# Nanobody variants against the ribonuclease VapC

The target was VapC, a bacterial ribonuclease known as the toxin of a toxin–antitoxin pair. The binding site spanned a helical surface, the loop following it and the edge of a neighbouring strand.

Target sequence: MRRIAIDTNIYISFKLNDQNVVEALRDCDLIGVDITVIAELFSGFSLGAKEKKNRQELEAFLNTPRVEVLLHDLETADYYALIVKKLKAKGRPIPTNDIWIAANAMKHGLALYSFDNHFEEIEGLLLLSTIRNDA

Starting nanobody: EVQLVESGGGLVQPGGSLTLSCAASGFTFLPYVMAWYRQAPGKKRELVAGINLYGWTEYADSVKGRFTISRDNAKNSVYLQMNSLRAEDTAVYYCAALRRYGLGRPRRDYWGQGTLVTVSS

Structure prediction before any mutation:
């Protein structure tokens, strides 16, 4: 059983009933959702035709006992600065929102579940191995 | 208004089974985590089981493998199947609707009045 954080695309894949994602999330002891992920979801919902339904479904997800909303604080900012410094030294830019998500996952000691290879560039970030659902 | 109405409590022998039901009305059911709590005399109220819209469940360690929570979203109902009942399961059982994140709406938990389960020879 695992303690993880997820990014926006993992939540979207869960909602689209991707069975690998559904099974991975079902087995976790804790699922952290960074406030940045929620902001991205709200922004996407407000641009679509089904905002009320999409917010209601997100609410149901966030209300699940093992799902926690992760807020930012000064310690998150310290992790953010460290990540930026190391990425600049490598010449490997990553979108700002992804840096926040990674920083808060590291602060909370959570493995990040994401499809995005950008996160492999962040030293010290634990990444959830994709749970095998191939045959 | 808002109602959570429990039913199915009663007297049962050790090793027996009982099904509790909870019918909900007067609020938007789907975003809530539905749960059963219990309170034995002189004890604090404790979570027994919870279930969300997606069928994800949580159980107290003391009931794992013996109790099963389910929900019927079309009927706004939640159920607790209790098997292999023990004397220590004797308590008033409460249906609850829990909402930690209201997303711009007031957070309100709702509670039923409780149904007594007695496990005794």
């Amino acid at each position: 059983m695992r303690r993880i954080a997820i990014d926006t695309n993992i939540y979207i894949s869960f909602k689209l009933n991707d069975q690998n994602v559904v099974e991975a999330l079902r087995d976790c002891d804790l699922i952290g959702v960074d406030i940045t992920v929620i902001a991205e979801l709200f922004s996407g919902f407000s641009l679509g035709a089904k905002e009320k339904k999409n917010r209601q479904e997100l609410e149901a997800f966030l209300n699940t006992p093992r799902v926690e909303v992760l807020l930012h604080d000064l310690e998150t900012a310290d992790y953010y600065a460290l990540i930026v410094k190391k990425l600049k030294a490598k010449g490997r830019p990553i979108p700002t929102n992804d840096i926040w998500i990674a920083a808060n996952a590291m602060k909370h000691g959570l493995a990040l579940y994401s499809f995005d290879n950008h996160f492999e560039e962040i030293e010290g970030l634990l990444l959830l191995s994709t749970i095998r659902n191939d045959a | 208004e808002v109602q959570l109405v429990e039913s199915g409590g009663g007297l049962v022998q050790p090793g027996g089974s009982l099904t509790l039901s909870c019918a909900a009305s007067g609020f938007t059911f789907l975003p809530y985590v539905m749960a059963w709590y219990r309170q034995a005399p002189g004890k604090k109220r404790e979570l027994v089981a919870g279930i969300n819209l997606y069928g994800w469940t949580e159980y107290a360690d003391s009931v794992k493998g013996r109790f099963t929570i389910s929900r019927d979203n079309a009927k706004n109902s939640v159920y607790l199947q209790m098997n292999s009942l023990r004397a220590e399961d004797t308590a008033v059982y409460y249906c609850a609707a829990l909402r930690r994140y209201g997303l711009g709406r007031p957070r309100r938990d709702y509670w039923g009045q409780g149904t007594l389960v007695t496990v005794s020879s």

Residues are numbered sequentially along each chain, without an antibody numbering scheme. All structures and binding outcomes here were computer predictions, not measurements.

The site offered a hydrophobic patch (F14, L25, I31, A60, F61), acidic side chains (E57, E59, E68) and exposed backbone groups between L62 and V69. The nanobody's CDR2 covered the patch, CDR1 lay by target E59 and N63, and CDR3 reached along the loop and strand. Each design was built on the running best, initially the starting nanobody.

## 1. Position 54

Editing Y to F at position 54, in CDR2, put the design far ahead in the prediction. The tyrosine had rested against target F14, A60 and F61 and hydrogen-bonded to the backbone of E57. Phenylalanine kept that packing and lay against E57 without the bond. Elsewhere, binder L53 gained contact with target E57, while binder R100 settled against target N63 and traded a backbone hydrogen bond from L62 to P65.

Burying a hydroxyl strips away its water, and here one hydrogen bond probably did not repay that cost. This design became the running best.

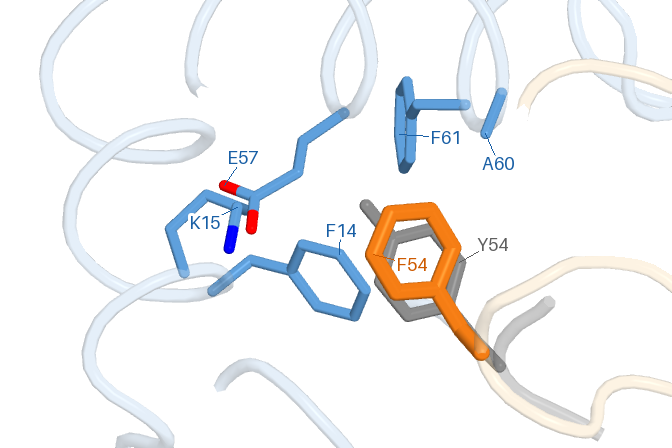
Y to F at position 54, with the old side chain gray, the new one orange and target F14, K15, E57, A60 and F61 blue. Dashes in these pictures mark polar contacts in a single prediction; the description keeps to bonds found in a majority of the models.

## 2. Position 101

Editing Y to F at position 101, in CDR3, was predicted to be harmful. The ring still met target L62 and V69, and its backbone still bonded to N63, but the hydrogen bonds to target E68 and the V69 backbone disappeared. This hydroxyl apparently had partners good enough to justify it, so the same chemical edit had opposite effects at two sites. Y101 stayed.

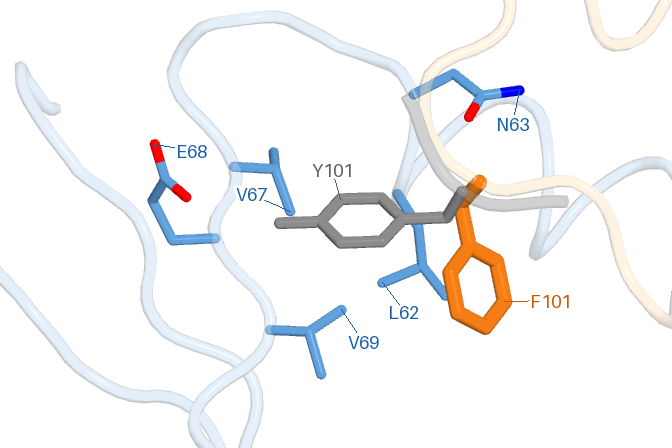
Y to F at position 101, beside target L62, N63, E68 and V69.

## 3. Position 101

With Y to D at position 101, computed binding went far down. Aspartate held no lasting contact with the target. Its neighbours suffered too: binder R100 let go of target N63, and binder L103 of target E59. A short carboxylate could hardly replace the ring's packing, and target E68 may have repelled it. The edit was dropped.

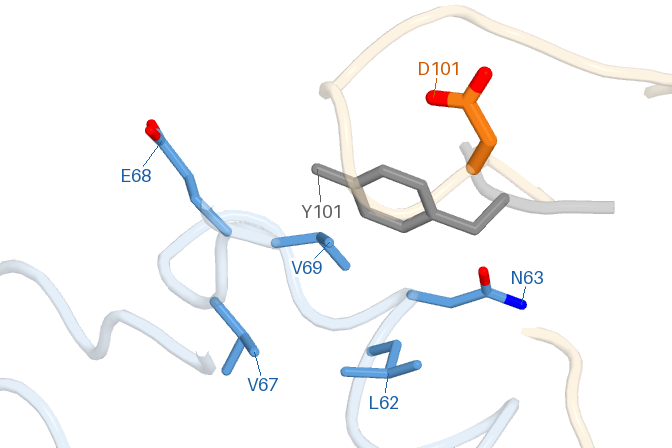
Y to D at position 101, beside target L62, N63, E68 and V69.

## 4. Position 52

The design with N to A at position 52 scored far below the running best. This CDR2 asparagine had hydrogen-bonded to target T64, which alanine's methyl group cannot do. No reliable bound arrangement emerged, suggesting that this small polar contact helped to position the loop. N52 was retained.

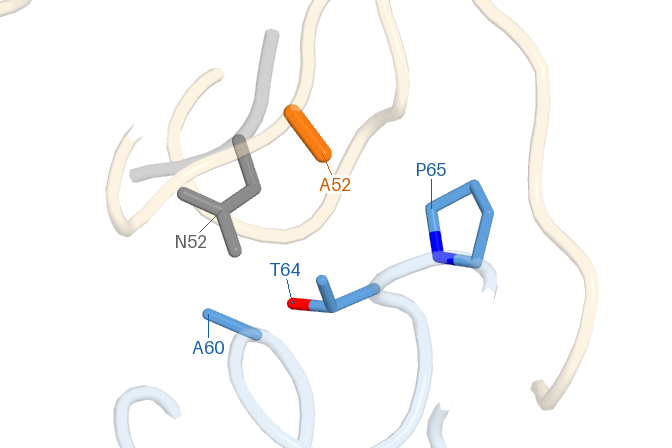
N to A at position 52, near target A60, T64 and P65.

## 5. Positions 30 and 100

L to R at position 30, paired with R to L at position 100, came out far behind in the prediction. Binder L30, in CDR1, had only grazed target Q56 and A60. Binder R100, in CDR3, had formed a salt bridge with target E68 and hydrogen bonds to the backbone of T64, P65 and V67.

The variant could not be placed with confidence. Leucine's lack of charge and side-chain donors was a plausible cause, but the edits were not separated. Neither was kept.

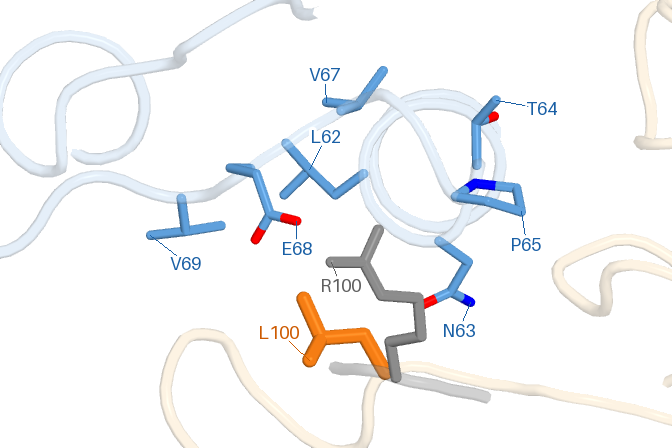
R to L at position 100, overlaid on the earlier design's pose with target T64, P65, V67 and E68.

## 6. Positions 30 and 54

Combining L to K at position 30 with F to N at position 54 was predicted to be very harmful. The first edit put a charge at the interface's rim, and the second replaced the ring against target F14, A60 and F61 with a small polar amide. The binding geometry became uncertain. Poor coverage of the hydrophobic patch seemed likely, though the lysine may have contributed, and both edits were discarded.

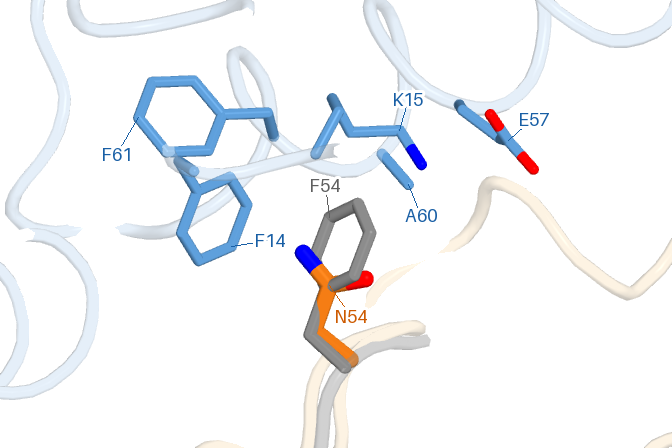
F to N at position 54, overlaid on the earlier design's pose with target F14, A60 and F61.

## 7. Positions 31 and 100

A design with P to G at position 31 and R to Y at position 100 was predicted to bind far worse. The CDR1 proline had leaned on target E59, with its backbone bonded to N63. Glycine could have loosened that loop, while tyrosine could not reproduce the salt bridge to target E68. With no dependable complex to inspect, neither explanation could be singled out. The running best stood.

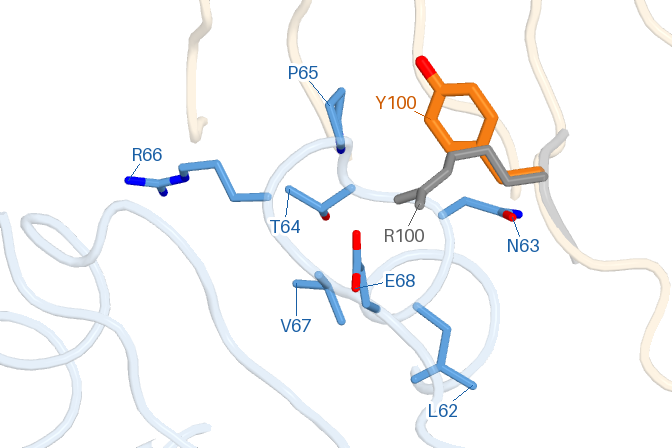
R to Y at position 100, near target N63, P65, V67 and E68.

## 8. Positions 54 and 103

Computed binding went down sharply with F to Y at position 54 and L to S at position 103. The first edit restored the hydroxyl already disfavoured in design 1. The second removed a CDR3 leucine that had lain against target E59 and L62. No convincing placement was found, so any added cost of serine remained unknown. Neither edit was carried forward.

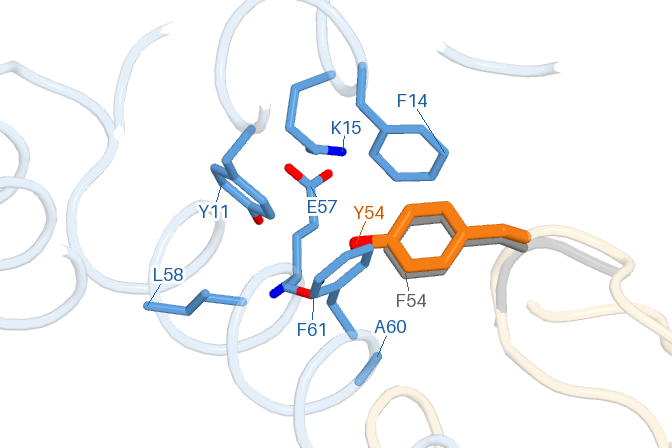
F to Y at position 54, among target F14, E57, A60 and F61.

## 9. Position 54

F to E at position 54 scored far below the running best. The new contacts could not be established, but the chemistry suggested two problems. Glutamate brought a charge to where a ring had met target F14 and F61, and that charge matched the one on nearby target E57. F54 remained.

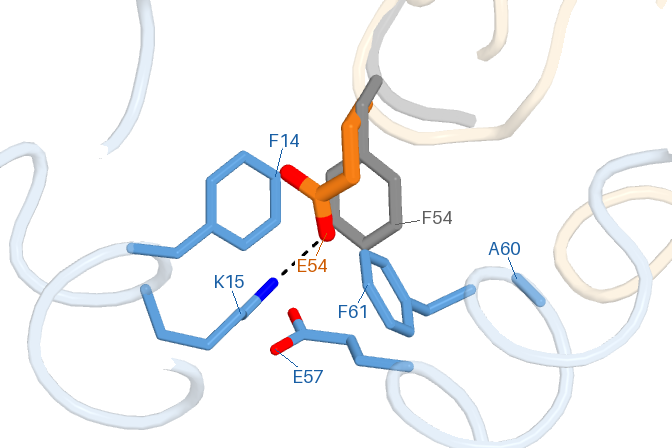
F to E at position 54, among target F14, E57, A60 and F61.

## 10. Positions 54 and 102

F to M at position 54 and G to H at position 102 together came out far behind in the prediction. Methionine is hydrophobic, but lacks the flat, rigid face that had met the target's aromatic residues. Binder G102 had only brushed target E59, and histidine might have crowded or reshaped CDR3. The modelled complex was too uncertain to distinguish these possibilities, and the pair was dropped.

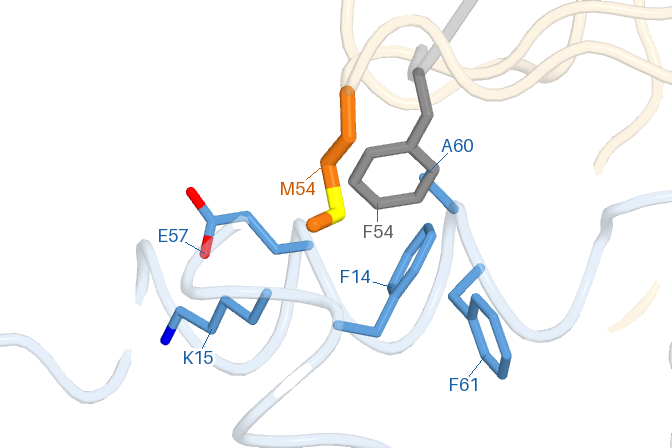
F to M at position 54, among target F14, E57, A60 and F61.

## 11. Positions 53 and 101

With L to I at position 53 and Y to F at position 101, the nanobody was predicted to bind far worse. Binder L53, in CDR2, had touched target E57 and A60. The edit at 101 alone had cost less in design 2 and left a defined complex, whereas this pair gave none. Isoleucine, which branches close to the backbone, may therefore have added a poor fit to the lost hydrogen bonds. Both edits were set aside.

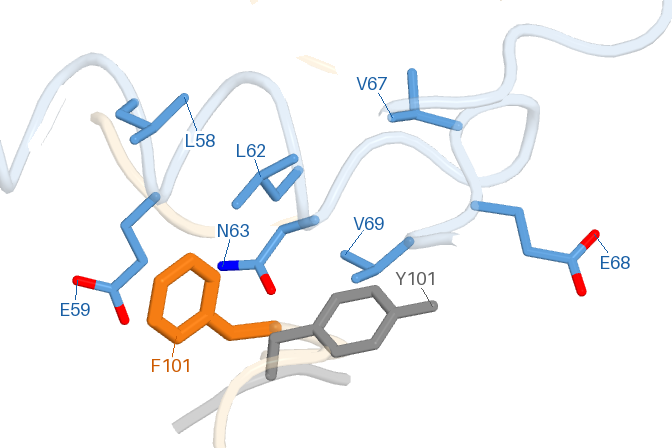
Y to F at position 101, beside target L62, N63, E68 and V69.

## 12. Positions 58 and 100

E to N at position 58 with R to L at position 100 sent computed binding far down. In the running best, binder E58 made only glancing contact with target P65, while R100 was extensively bonded. As in design 5, a variant carrying L100 had no trustworthy bound structure. This pointed toward a need for the positive side chain, without isolating it. The running best was unchanged.

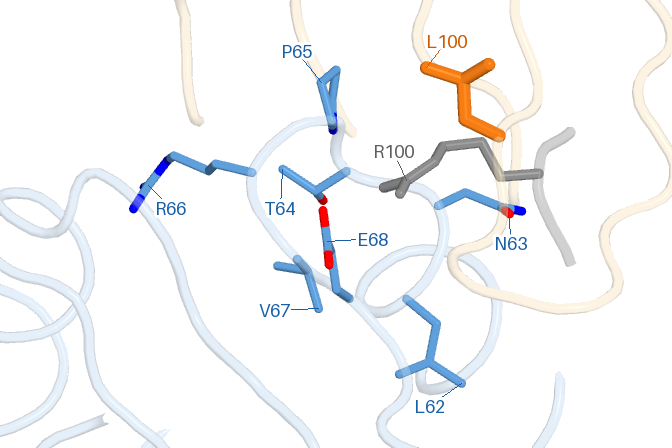
R to L at position 100, near target T64, P65, V67 and E68.

## 13. Positions 30 and 100

The design with L to I at position 30 and R to K at position 100 scored above the running best. Isoleucine skimmed target Q56 and A60 as leucine had. Lysine preserved the salt bridge to target E68 and the hydrogen bonds to the backbone of T64, P65 and V67, consistent with a site that suited a flexible, positive donor.

Some packing was lost, including that of binder F54 against target E57, so the contacts did not explain the gain. Both edits entered the new running best, with neither credited alone.

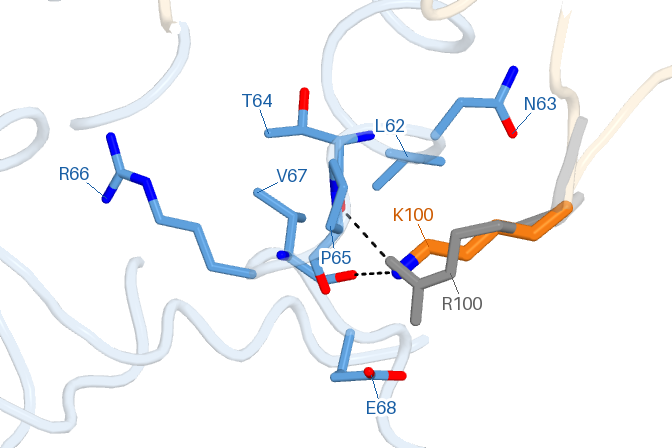
R to K at position 100, near target T64, P65, V67 and E68.

## 14. Positions 53 and 101

L to N at position 53 together with Y to W at position 101 was predicted to be very harmful. Asparagine kept contact with target A60 but lost E57. Tryptophan still covered target L62 and V69, yet made none of tyrosine's hydrogen bonds to N63, E68 and V69. Either loss could have mattered, and the larger ring had supplied only packing. Neither edit was kept.

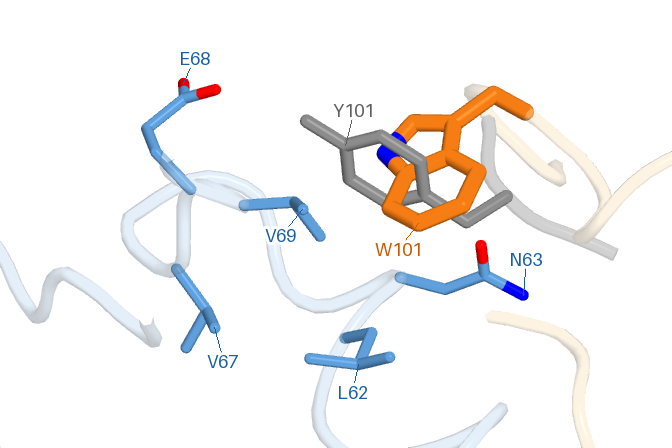
Y to W at position 101, beside target L62, N63, E68 and V69.

## 15. Positions 53 and 99

Computed binding went up with L to F at position 53 and R to Q at position 99. Phenylalanine rested against target E57 but gave up A60. In CDR3, glutamine exchanged arginine's salt bridge to target E59 for packing against N63. Meanwhile, binder T28 gained contact with target Q56, and binder I30 with target Q56 and E57.

Closer seating of CDR1 on the helix may have outweighed the lost salt bridge, though each edit's share was unknown. This design became the running best.

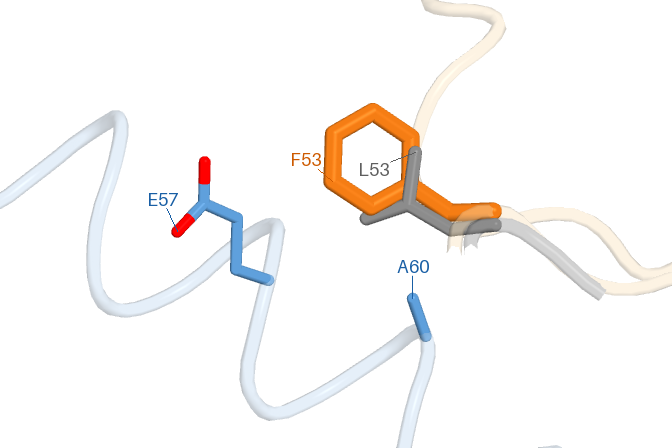
L to F at position 53, next to target E57 and A60.

## 16. Position 103

L to I at position 103 was predicted to be harmless, scoring about level with the running best. Isoleucine kept the contact with target E59 and touched target F42 in place of L62, apparently an even exchange of hydrophobic partners. L103 was retained.

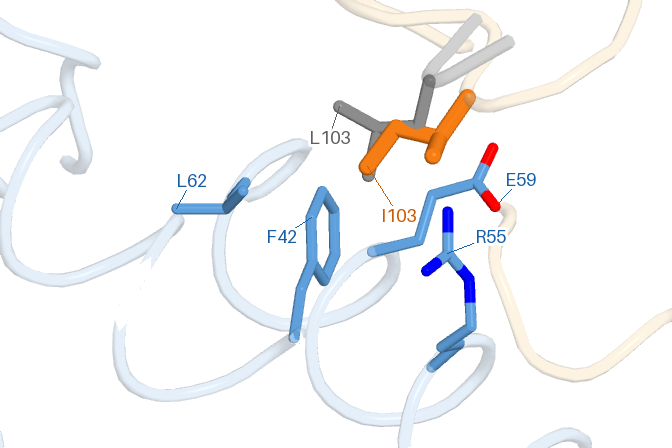
L to I at position 103, near target F42, R55, E59 and L62.

## What the predictions favoured

Design 15 was the best overall and was predicted to bind far better than the start, with a confidently modelled interface. It carried I30, F53, F54, Q99 and K100.

Final nanobody: EVQLVESGGGLVQPGGSLTLSCAASGFTFIPYVMAWYRQAPGKKRELVAGINFFGWTEYADSVKGRFTISRDNAKNSVYLQMNSLRAEDTAVYYCAALQKYGLGRPRRDYWGQGTLVTVSS

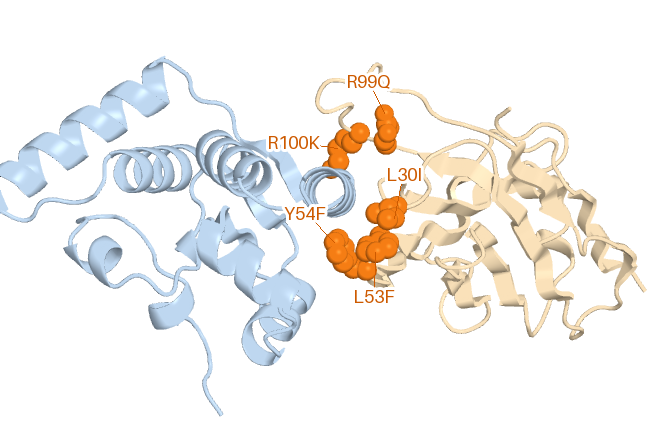
The final complex, with the target pale blue, the binder pale orange and side chains that differ from the start as orange spheres.

On the target's hydrophobic patch, the predictions favoured a plain aromatic ring at binder position 54, alongside the extensively packed but untested W56. Along the target's loop and strand, they favoured specific polar partners: asparagine at 52, a positive side chain at 100, and tyrosine at 101 for both its ring and its hydroxyl. Hydrophobic residues at 30, 53 and 103 lined the helix and allowed some variation, while the salt bridge from position 99 was dispensable alongside F53.

The predictions argued against polar or charged groups at 54, alanine at 52, and phenylalanine or especially aspartate at 101. Uncharged residues at 100 and tryptophan at 101 also looked best avoided, although that evidence came only from paired edits.